# Side-chain replacements in a minibinder against a DUF6924 protein

The target is a DUF6924 domain-containing protein from Actinomycetes.

Target sequence: MRALPAVTGHDEFDALVVRTDYDDDQAWQDVAAALMEPWGDNKQYEAHVHFMNDPAWAGATVDEVLTAVSAAEDLAVVFLADRTTMQAEYHALLAVTTLTREECEDDEDYEQLTEFGREFRTVAAGVHEVYANLSIGNLGFEEYAAWAHDDPEGIYRSFEQPTAER

Starting binder sequence: RRRSTLYEKLDADKEEAKKTVRRMAFFSGYAVGGIPELKDLLREYLEDGSEESLKKVVEYLRENRDEVLEKRDEVYR

The two are predicted to dock like this:
């Protein structure tokens, strides 16, 4: 079993982003810059993100990340900046639910909450939106997964995403 | 109707309700759909942290559940 860094210094208001690909530092800097931009219709909300940027995470699987994070934090969702994030045009991050069957009333409830899977891709602005609404319980993970599933490229694009001219 | 765990969190216990209200106050410009009275109650709680202010927020959310959920649905269709 590989040793993964401890999750330290995480503030409950920060979305947690784990970098798992370390082959292209410039791509990561572009991803991190996008995640630090103000968001919202008029860019009125500050970005609040915590980066796990340590080469010890290189190549960590979703399950390895979830195990390490769940041991240290009580989060509804974790985000990975993986190889796909670095190489894809939109730099879409992987949102991963921390939901377990044990947290659900029964198997039918779990199946409904995971109807569209346990993962979906999101643009950087969506990281903040998803984290905020899941943290207060306003919307469920499955709502965002369904919206991503309906997208032609399988990406949650955030409600007010501008064109990609930047 | 879209699923929400907000009210489950508010009913779980006092500490979970406090966490939830604090998060709502932090994210309130985005997450609660622009309900002016709720925003004012959340601001009051952030300023004094009192049990009375917390109770006002929780009571408003319970008494206005349909409006709160309807405003969420209007934002997210």
């Amino acid at each position: 079993m590989r040793a993964l860094p401890a999750v330290t210094g995480h503030d409950e208001f920060d979305a947690l982003v784990v970098r798992t690909d370390y082959d292209d530092d410039q791509a990561w800097q572009d991803v991190a810059a996008a995640l630090m931009e103000p968001w919202g219709d008029n860019k009125q909300y500050e970005a609040h993100v915590h980066f796990m940027n340590d080469p010890a995470w290189a190549g960590a699987t979703v399950d390895e990340v979830l195990t390490a994070v769940s041991a240290a934090e009580d989060l509804a969702v974790v985000f990975l900046a993986d190889r796909t994030t670095m190489q894809a045009e939109y730099h879409a991050l992987l949102a991963v639910t921390t939901l377990t069957r044990e947290e659900c009333e029964d198997d039918e409830d779990y199946e409904q909450l995971t109807e569209f899977g346990r993962e979906f891709r999101t643009v950087a602005a969506g990281v903040h939106e998803v984290y905020a609404n899941l943290s207060i319980g306003n919307l469920g993970f499955e709502e965002y997964a369904a919206w991503a599933h309906d997208d032609p490229e399988g990406i949650y694009r955030s409600f007010e995403q501008p064109t990609a001219e930047r | 109707r879209r699923r929400s765990t907000l009210y489950e969190k508010l009913d779980a216990d006092k500490e979970e309700a406090k966490k939830t209200v604090r998060r709502m106050a932090f994210f309130s410009g985005y997450a609660v759909g622009g309900i002016p009275e709720l925003k004012d109650l959340l601001r009051e709680y952030l300023e004094d942290g009192s049990e009375e202010s917390l109770k006002k927020v929780v009571e408003y959310l319970r008494e206005n559940r349909d409006e709160v959920l309807e405003k969420r649905d209007e934002v997210y269709r």

All structures and binding outcomes here are computed predictions rather than measurements.

## The N-terminal loop and helix 2

Round 1 makes three replacements in the binder: R3H in the N-terminal loop, R23K in helix 2 and G29P in the loop after it. The result is a large predicted gain over the start.

R3 lies against target L113, with a backbone hydrogen bond to E143. H3 instead nestles among target A76, T98 and L99, hydrogen bonding to T98 and the backbone of L99. K23 keeps the contact with target S135 but gives up a salt bridge to E12, and P29 rests its ring on target Y45. The binder shifts, bringing its R2 to target D74, L75 and T98, while its S4 and T5 lose hydrogen bonds to target G137. The newly anchored N-terminus may explain the gain, but no single replacement can take the credit. All three carry forward in the current lead.

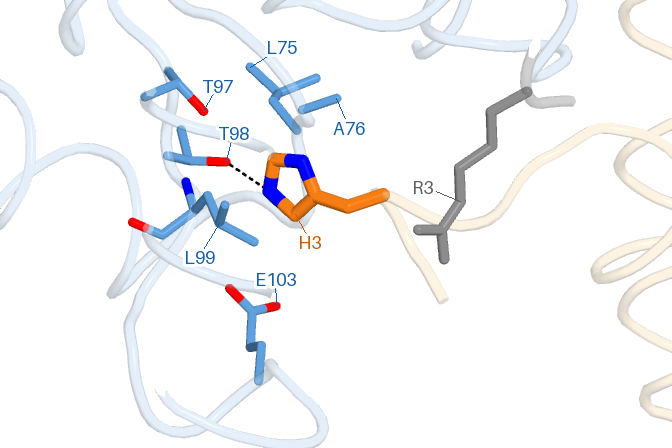
R3H near target A76, T98 and L99, with the old binder laid onto the new pose, the old side chain in gray, the new one in orange and target residues in blue. Dashes in these pictures mark polar contacts in a single prediction; the text counts only contacts that most of the models share.

Round 2 tries M24Q in helix 2, and computed binding goes down sharply. Methionine makes a nonpolar contact with target I136. Glutamine keeps that contact and adds a hydrogen bond to the I136 backbone, but the binder moves. Its R2 loses its hold on target L75, T98 and E103, and its E16 approaches the similarly charged target D74. The added bond apparently cannot pay for these disturbances, and M24 stays.

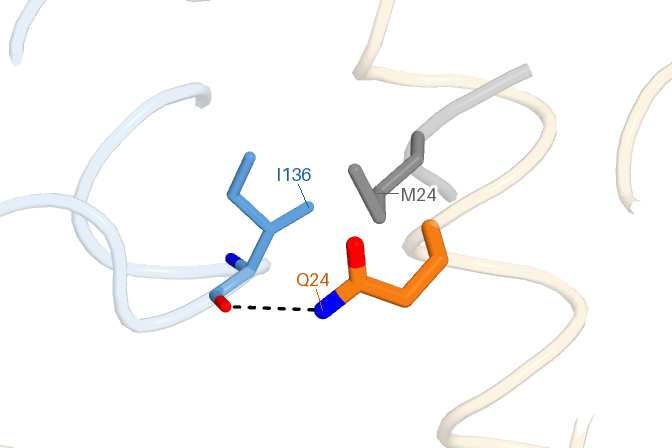
M24Q beside target I136.

## Around the target's G137–L139 loop

Round 3 places R72L in helix 4, and the variant scores far below the current lead. Arginine lies along target N138 and hydrogen bonds to its backbone. Leucine still touches N138, but its side chain has no donor for that bond. The missing bond is a likely cause, although binder R2 and H3 also lose some packing. The lead keeps R72.

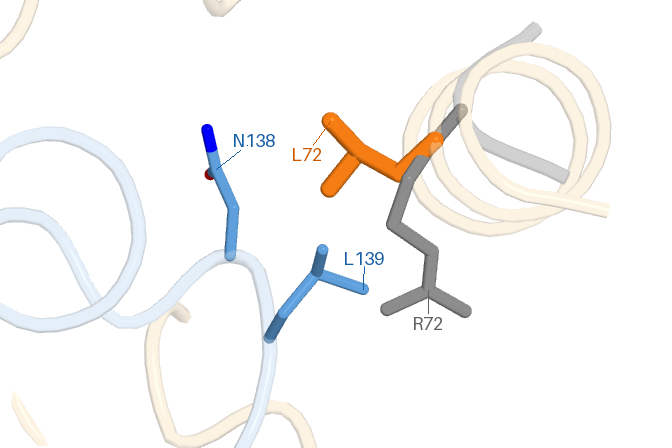
R72L with target N138 and L139.

Round 4 combines H3R, Y30F in the loop after helix 2, and R72Y, giving a much poorer predicted binder. R3 exchanges the histidine's contacts around target T98 for a salt bridge to E142, and binder R2 loses its bond to the T98 backbone. F30 stays on target W39 and touches Y45 in place of A132. Y72 leans on target I136 and N138 without the arginine's hydrogen bond. Lost polar anchors at both ends of the binder may matter, but the effects cannot be separated, and none of the three is kept.

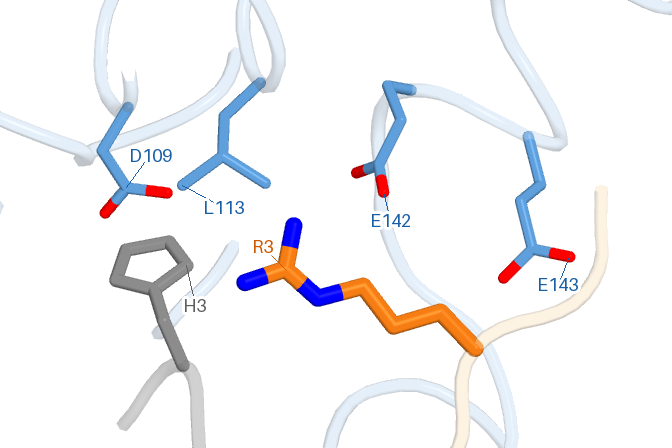
H3R near target D109, L113, E142 and E143, with the old binder laid onto the new pose.

Round 5 introduces L6H in helix 1, and predicted binding is much weaker. Both residues form the same backbone-to-backbone hydrogen bond with target G137, and histidine adds some packing there. These contacts do not explain the loss. L6 remains.

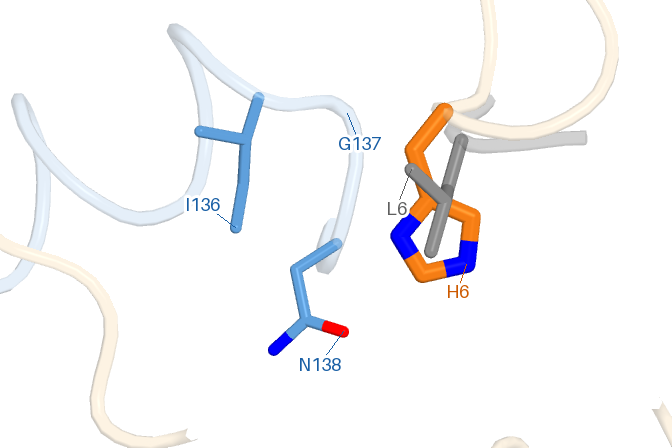
L6H beside target I136, G137 and N138.

Round 6 makes Y76F in helix 4, and computed binding goes up. Tyrosine sits against target N133 and L139 and hydrogen bonds to N133. Phenylalanine lacks the hydroxyl, so it loses the bond while preserving the packing. A hydroxyl must shed water to enter an interface, and this one's bond may not repay that cost. F76 joins the current lead.

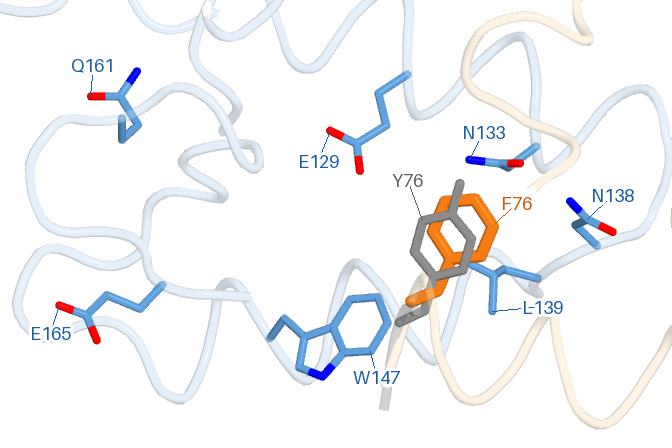
Y76F among target N133, L139 and W147.

## The N-terminus and helix 1

Round 7 tests R2V in the N-terminal loop, which scores below the current lead. Arginine forms salt bridges with target D74 and E103 and a hydrogen bond to the T98 backbone. Valine offers only packing against D74, L75 and A76. This acidic patch seems to suit a long, positively charged side chain, and R2 is retained.

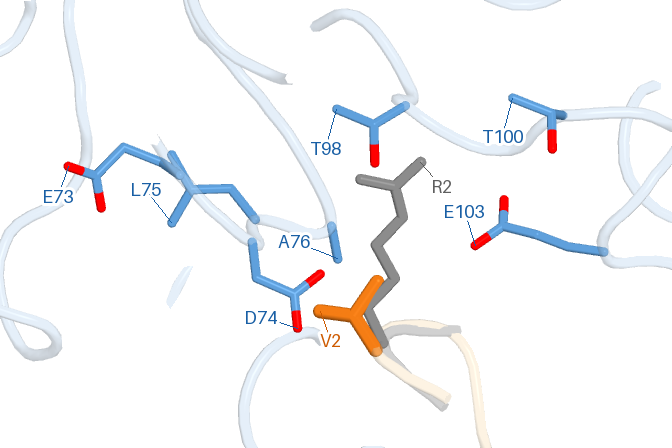
R2V near target D74, L75, A76, T98 and E103.

Round 8 returns to helix 1 with L6A and brings a predicted loss. The backbone bond to target G137 survives, and alanine also touches that glycine. Nearby, binder K9 trades its contact with target I136 for a hydrogen bond to the S135 backbone. Since both histidine and alanine fare worse with the G137 bond intact, leucine may help through the binder's own local structure. It stays in the lead.

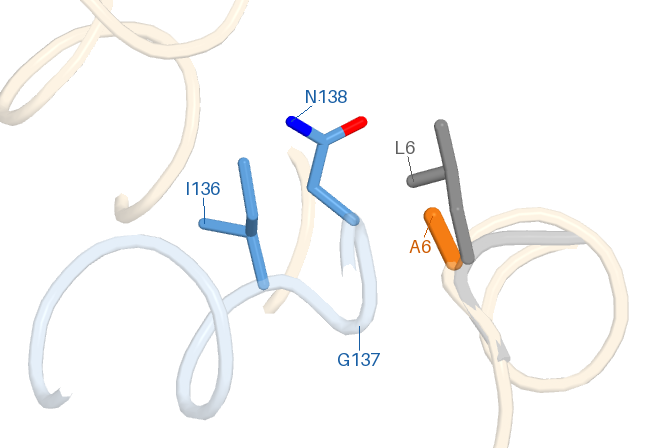
L6A with target I136, G137 and N138.

Round 9 puts K9T in the same helix, and computed binding drops steeply. Lysine's long chain reaches target I136 and G137, whereas threonine makes no lasting contact with the target. Binder K23 also slips away from target E12. Shorter reach is a plausible cause, and a beta-branched residue is generally less suited to a helix. The replacement is dropped.

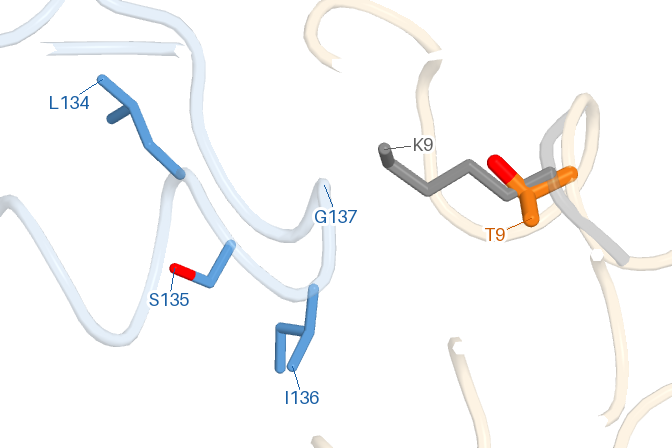
K9T near target S135, I136 and G137.

## Along helices 2 and 4

Round 10 joins F27S in helix 2 with Y30R and A31S in the following loop, for a large predicted loss. In the current lead, F27 meets target F13, Y131 and A132, Y30 meets W39, Y45 and A132, and the backbone of A31 bonds to N138. The variant cannot be placed reliably on the target, so its contacts are unknown. Taking two rings away from an aromatic surface is a likely problem, though no replacement is tested alone here. The lead is unchanged.

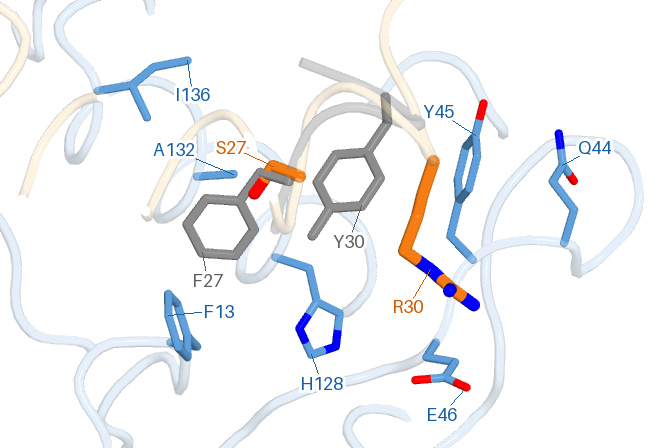
Y30R and F27S near target F13, Y45 and A132, with the variant laid onto the earlier design's pose.

Round 11 tries R72S in helix 4, and the design is a far poorer predicted binder. Serine hydrogen bonds to target N138, but lacks arginine's packing and its bond to that residue's backbone. Leucine supplies packing alone and serine a polar contact alone, which suggests that the position needs length and a hydrogen bond donor together. R72 stays.

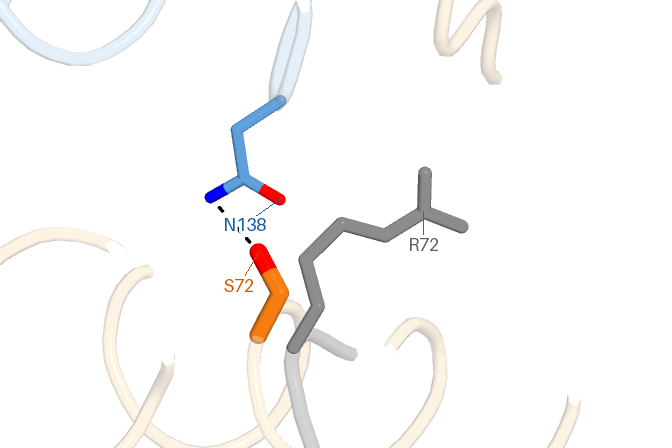
R72S beside target N138.

Round 12 makes F26I in helix 2, and predicted binding is far weaker. Phenylalanine spans target F13 and H48, while isoleucine reaches only F13. The binder settles differently, breaking the salt bridge from its R22 to target E12 and pulling its P29 off target Y45. New contacts from binder T20, F27 and V32 do not compensate. The flat ring seems to matter beyond its hydrophobicity, and F26 is kept.

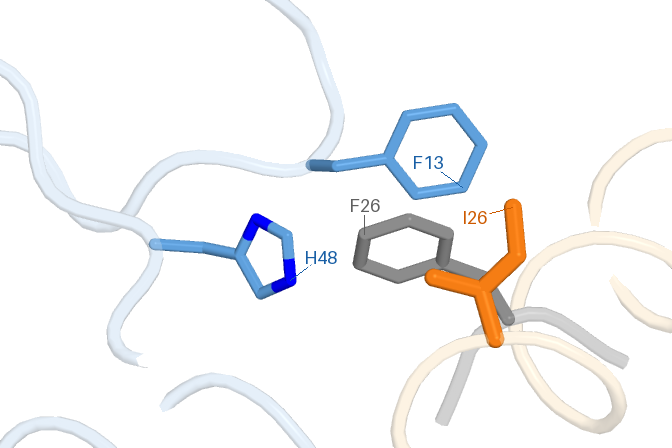
F26I with target F13 and H48.

Round 13 introduces T20E, also in helix 2, and scores far below the current lead. Threonine only grazes target I136, and with glutamate no dependable bound arrangement emerges. A larger, charged group may be poorly tolerated beside that nonpolar residue, but there are no contacts to confirm this. T20 remains.

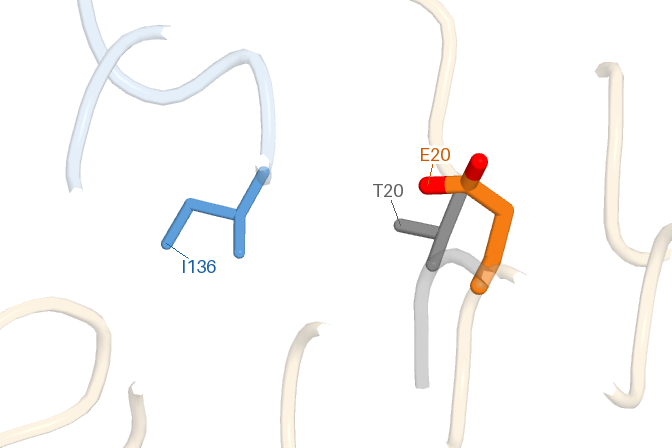
T20E near target I136.

## The chain ends and the loop after helix 2

Round 14 changes the binder's C-terminal residue with R77L, and computed binding goes down. Arginine's salt bridge with target E143 gives way to a leucine contact with F159. Binder R72 takes over the pairing with E143, but binder F27, Y30 and A31 lose contacts with target F13, A132 and N138, respectively. The loss may reflect this wider loosening as well as the removed charge. The lead retains R77.

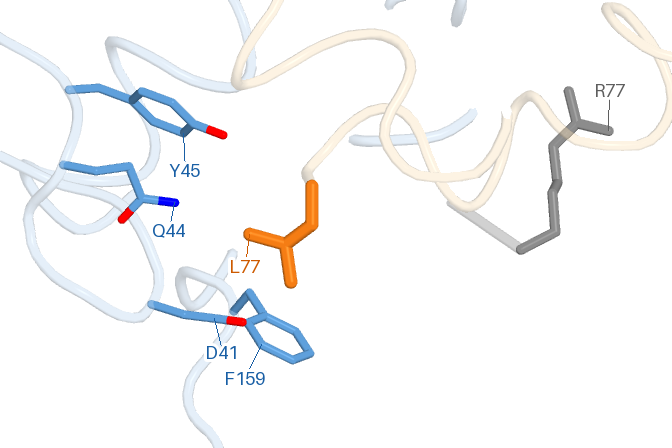
R77L with target Q44, Y45 and F159, showing the old binder laid onto the new pose.

Round 15 combines H3R, P29A and F76Y, producing a large predicted loss. R3 leaves the histidine's site around target T98 for D109 and L113, and A29 loses proline's hold on target Y45. Y76 regains the hydrogen bond to target N133 and touches W147. As the binder shifts, its R2 parts from target D74 and T98. Round 6 suggests that tyrosine accounts for some of the loss, but the shares of the other two are unknown. None is carried forward.

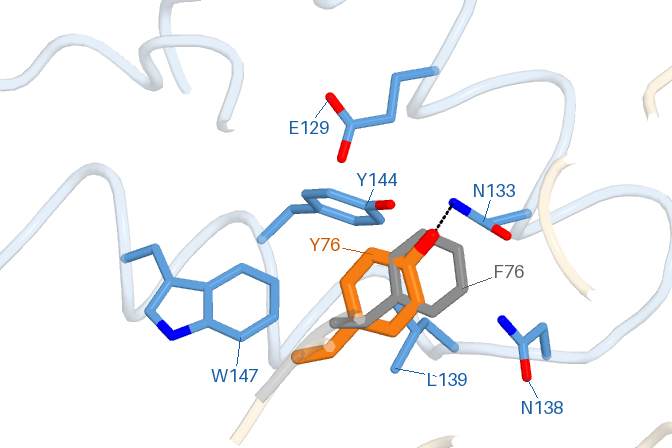
F76Y among target N133, L139 and W147.

Round 16 tests Y30M in the loop after helix 2, and predicted binding is weaker. Methionine touches target W39, Y45 and A132 just as tyrosine does, although binder K23 loses contact with target E12. The local contacts do not explain the difference; perhaps a rigid ring fits these aromatic neighbors better than a flexible chain. Y30 stays.

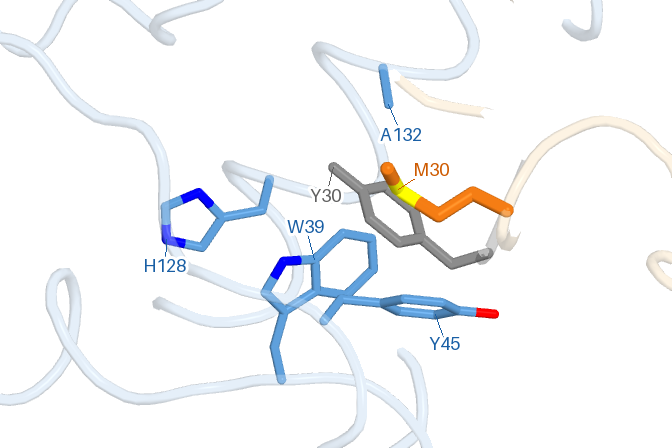
Y30M beside target W39, Y45 and A132.

## The whole interface

The best design overall is the lead from round 6, carrying R3H, R23K, G29P and Y76F. It is a far better predicted binder than the start, and its interface is modelled with confidence.

Final binder sequence: RRHSTLYEKLDADKEEAKKTVRKMAFFSPYAVGGIPELKDLLREYLEDGSEESLKKVVEYLRENRDEVLEKRDEVFR

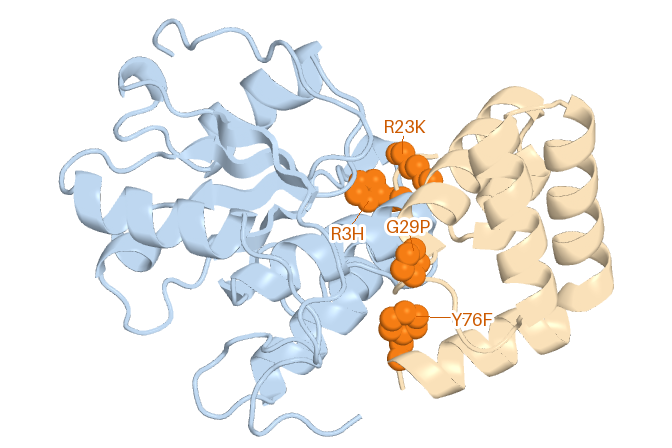
The final complex, with the target in pale blue, the binder in pale orange and the side chains that differ from the start as orange spheres.

The predictions favor aromatic side chains against the target's aromatic surface: binder F26 on target F13 and H48, F27 on F13 and Y131, and Y30 on W39 and Y45. Single replacements support this at positions 26 and 30, while the case for F27 rests on its contacts and a combined change. At binder position 76, phenylalanine is preferred to tyrosine against target N133 and L139.

Around those rings, the predictions favor long, positively charged binder residues: R2 at target D74 and E103, K9 along I136 and G137, R72 at the N138 backbone, and R77 at E143. They also favor nonpolar L6 and M24 near target G137 and I136. Binder H3, which hydrogen bonds to target T98 and L99, is supported only as a set with K23 and P29.

The changes to avoid, by these predictions, are shortening the basic side chains at binder positions 2, 9, 72 and 77, removing the aromatic rings, and placing glutamate at 20 or glutamine at 24 beside target I136. An added hydrogen bond does not by itself improve predicted binding, so each replacement is best judged together with what it disturbs elsewhere.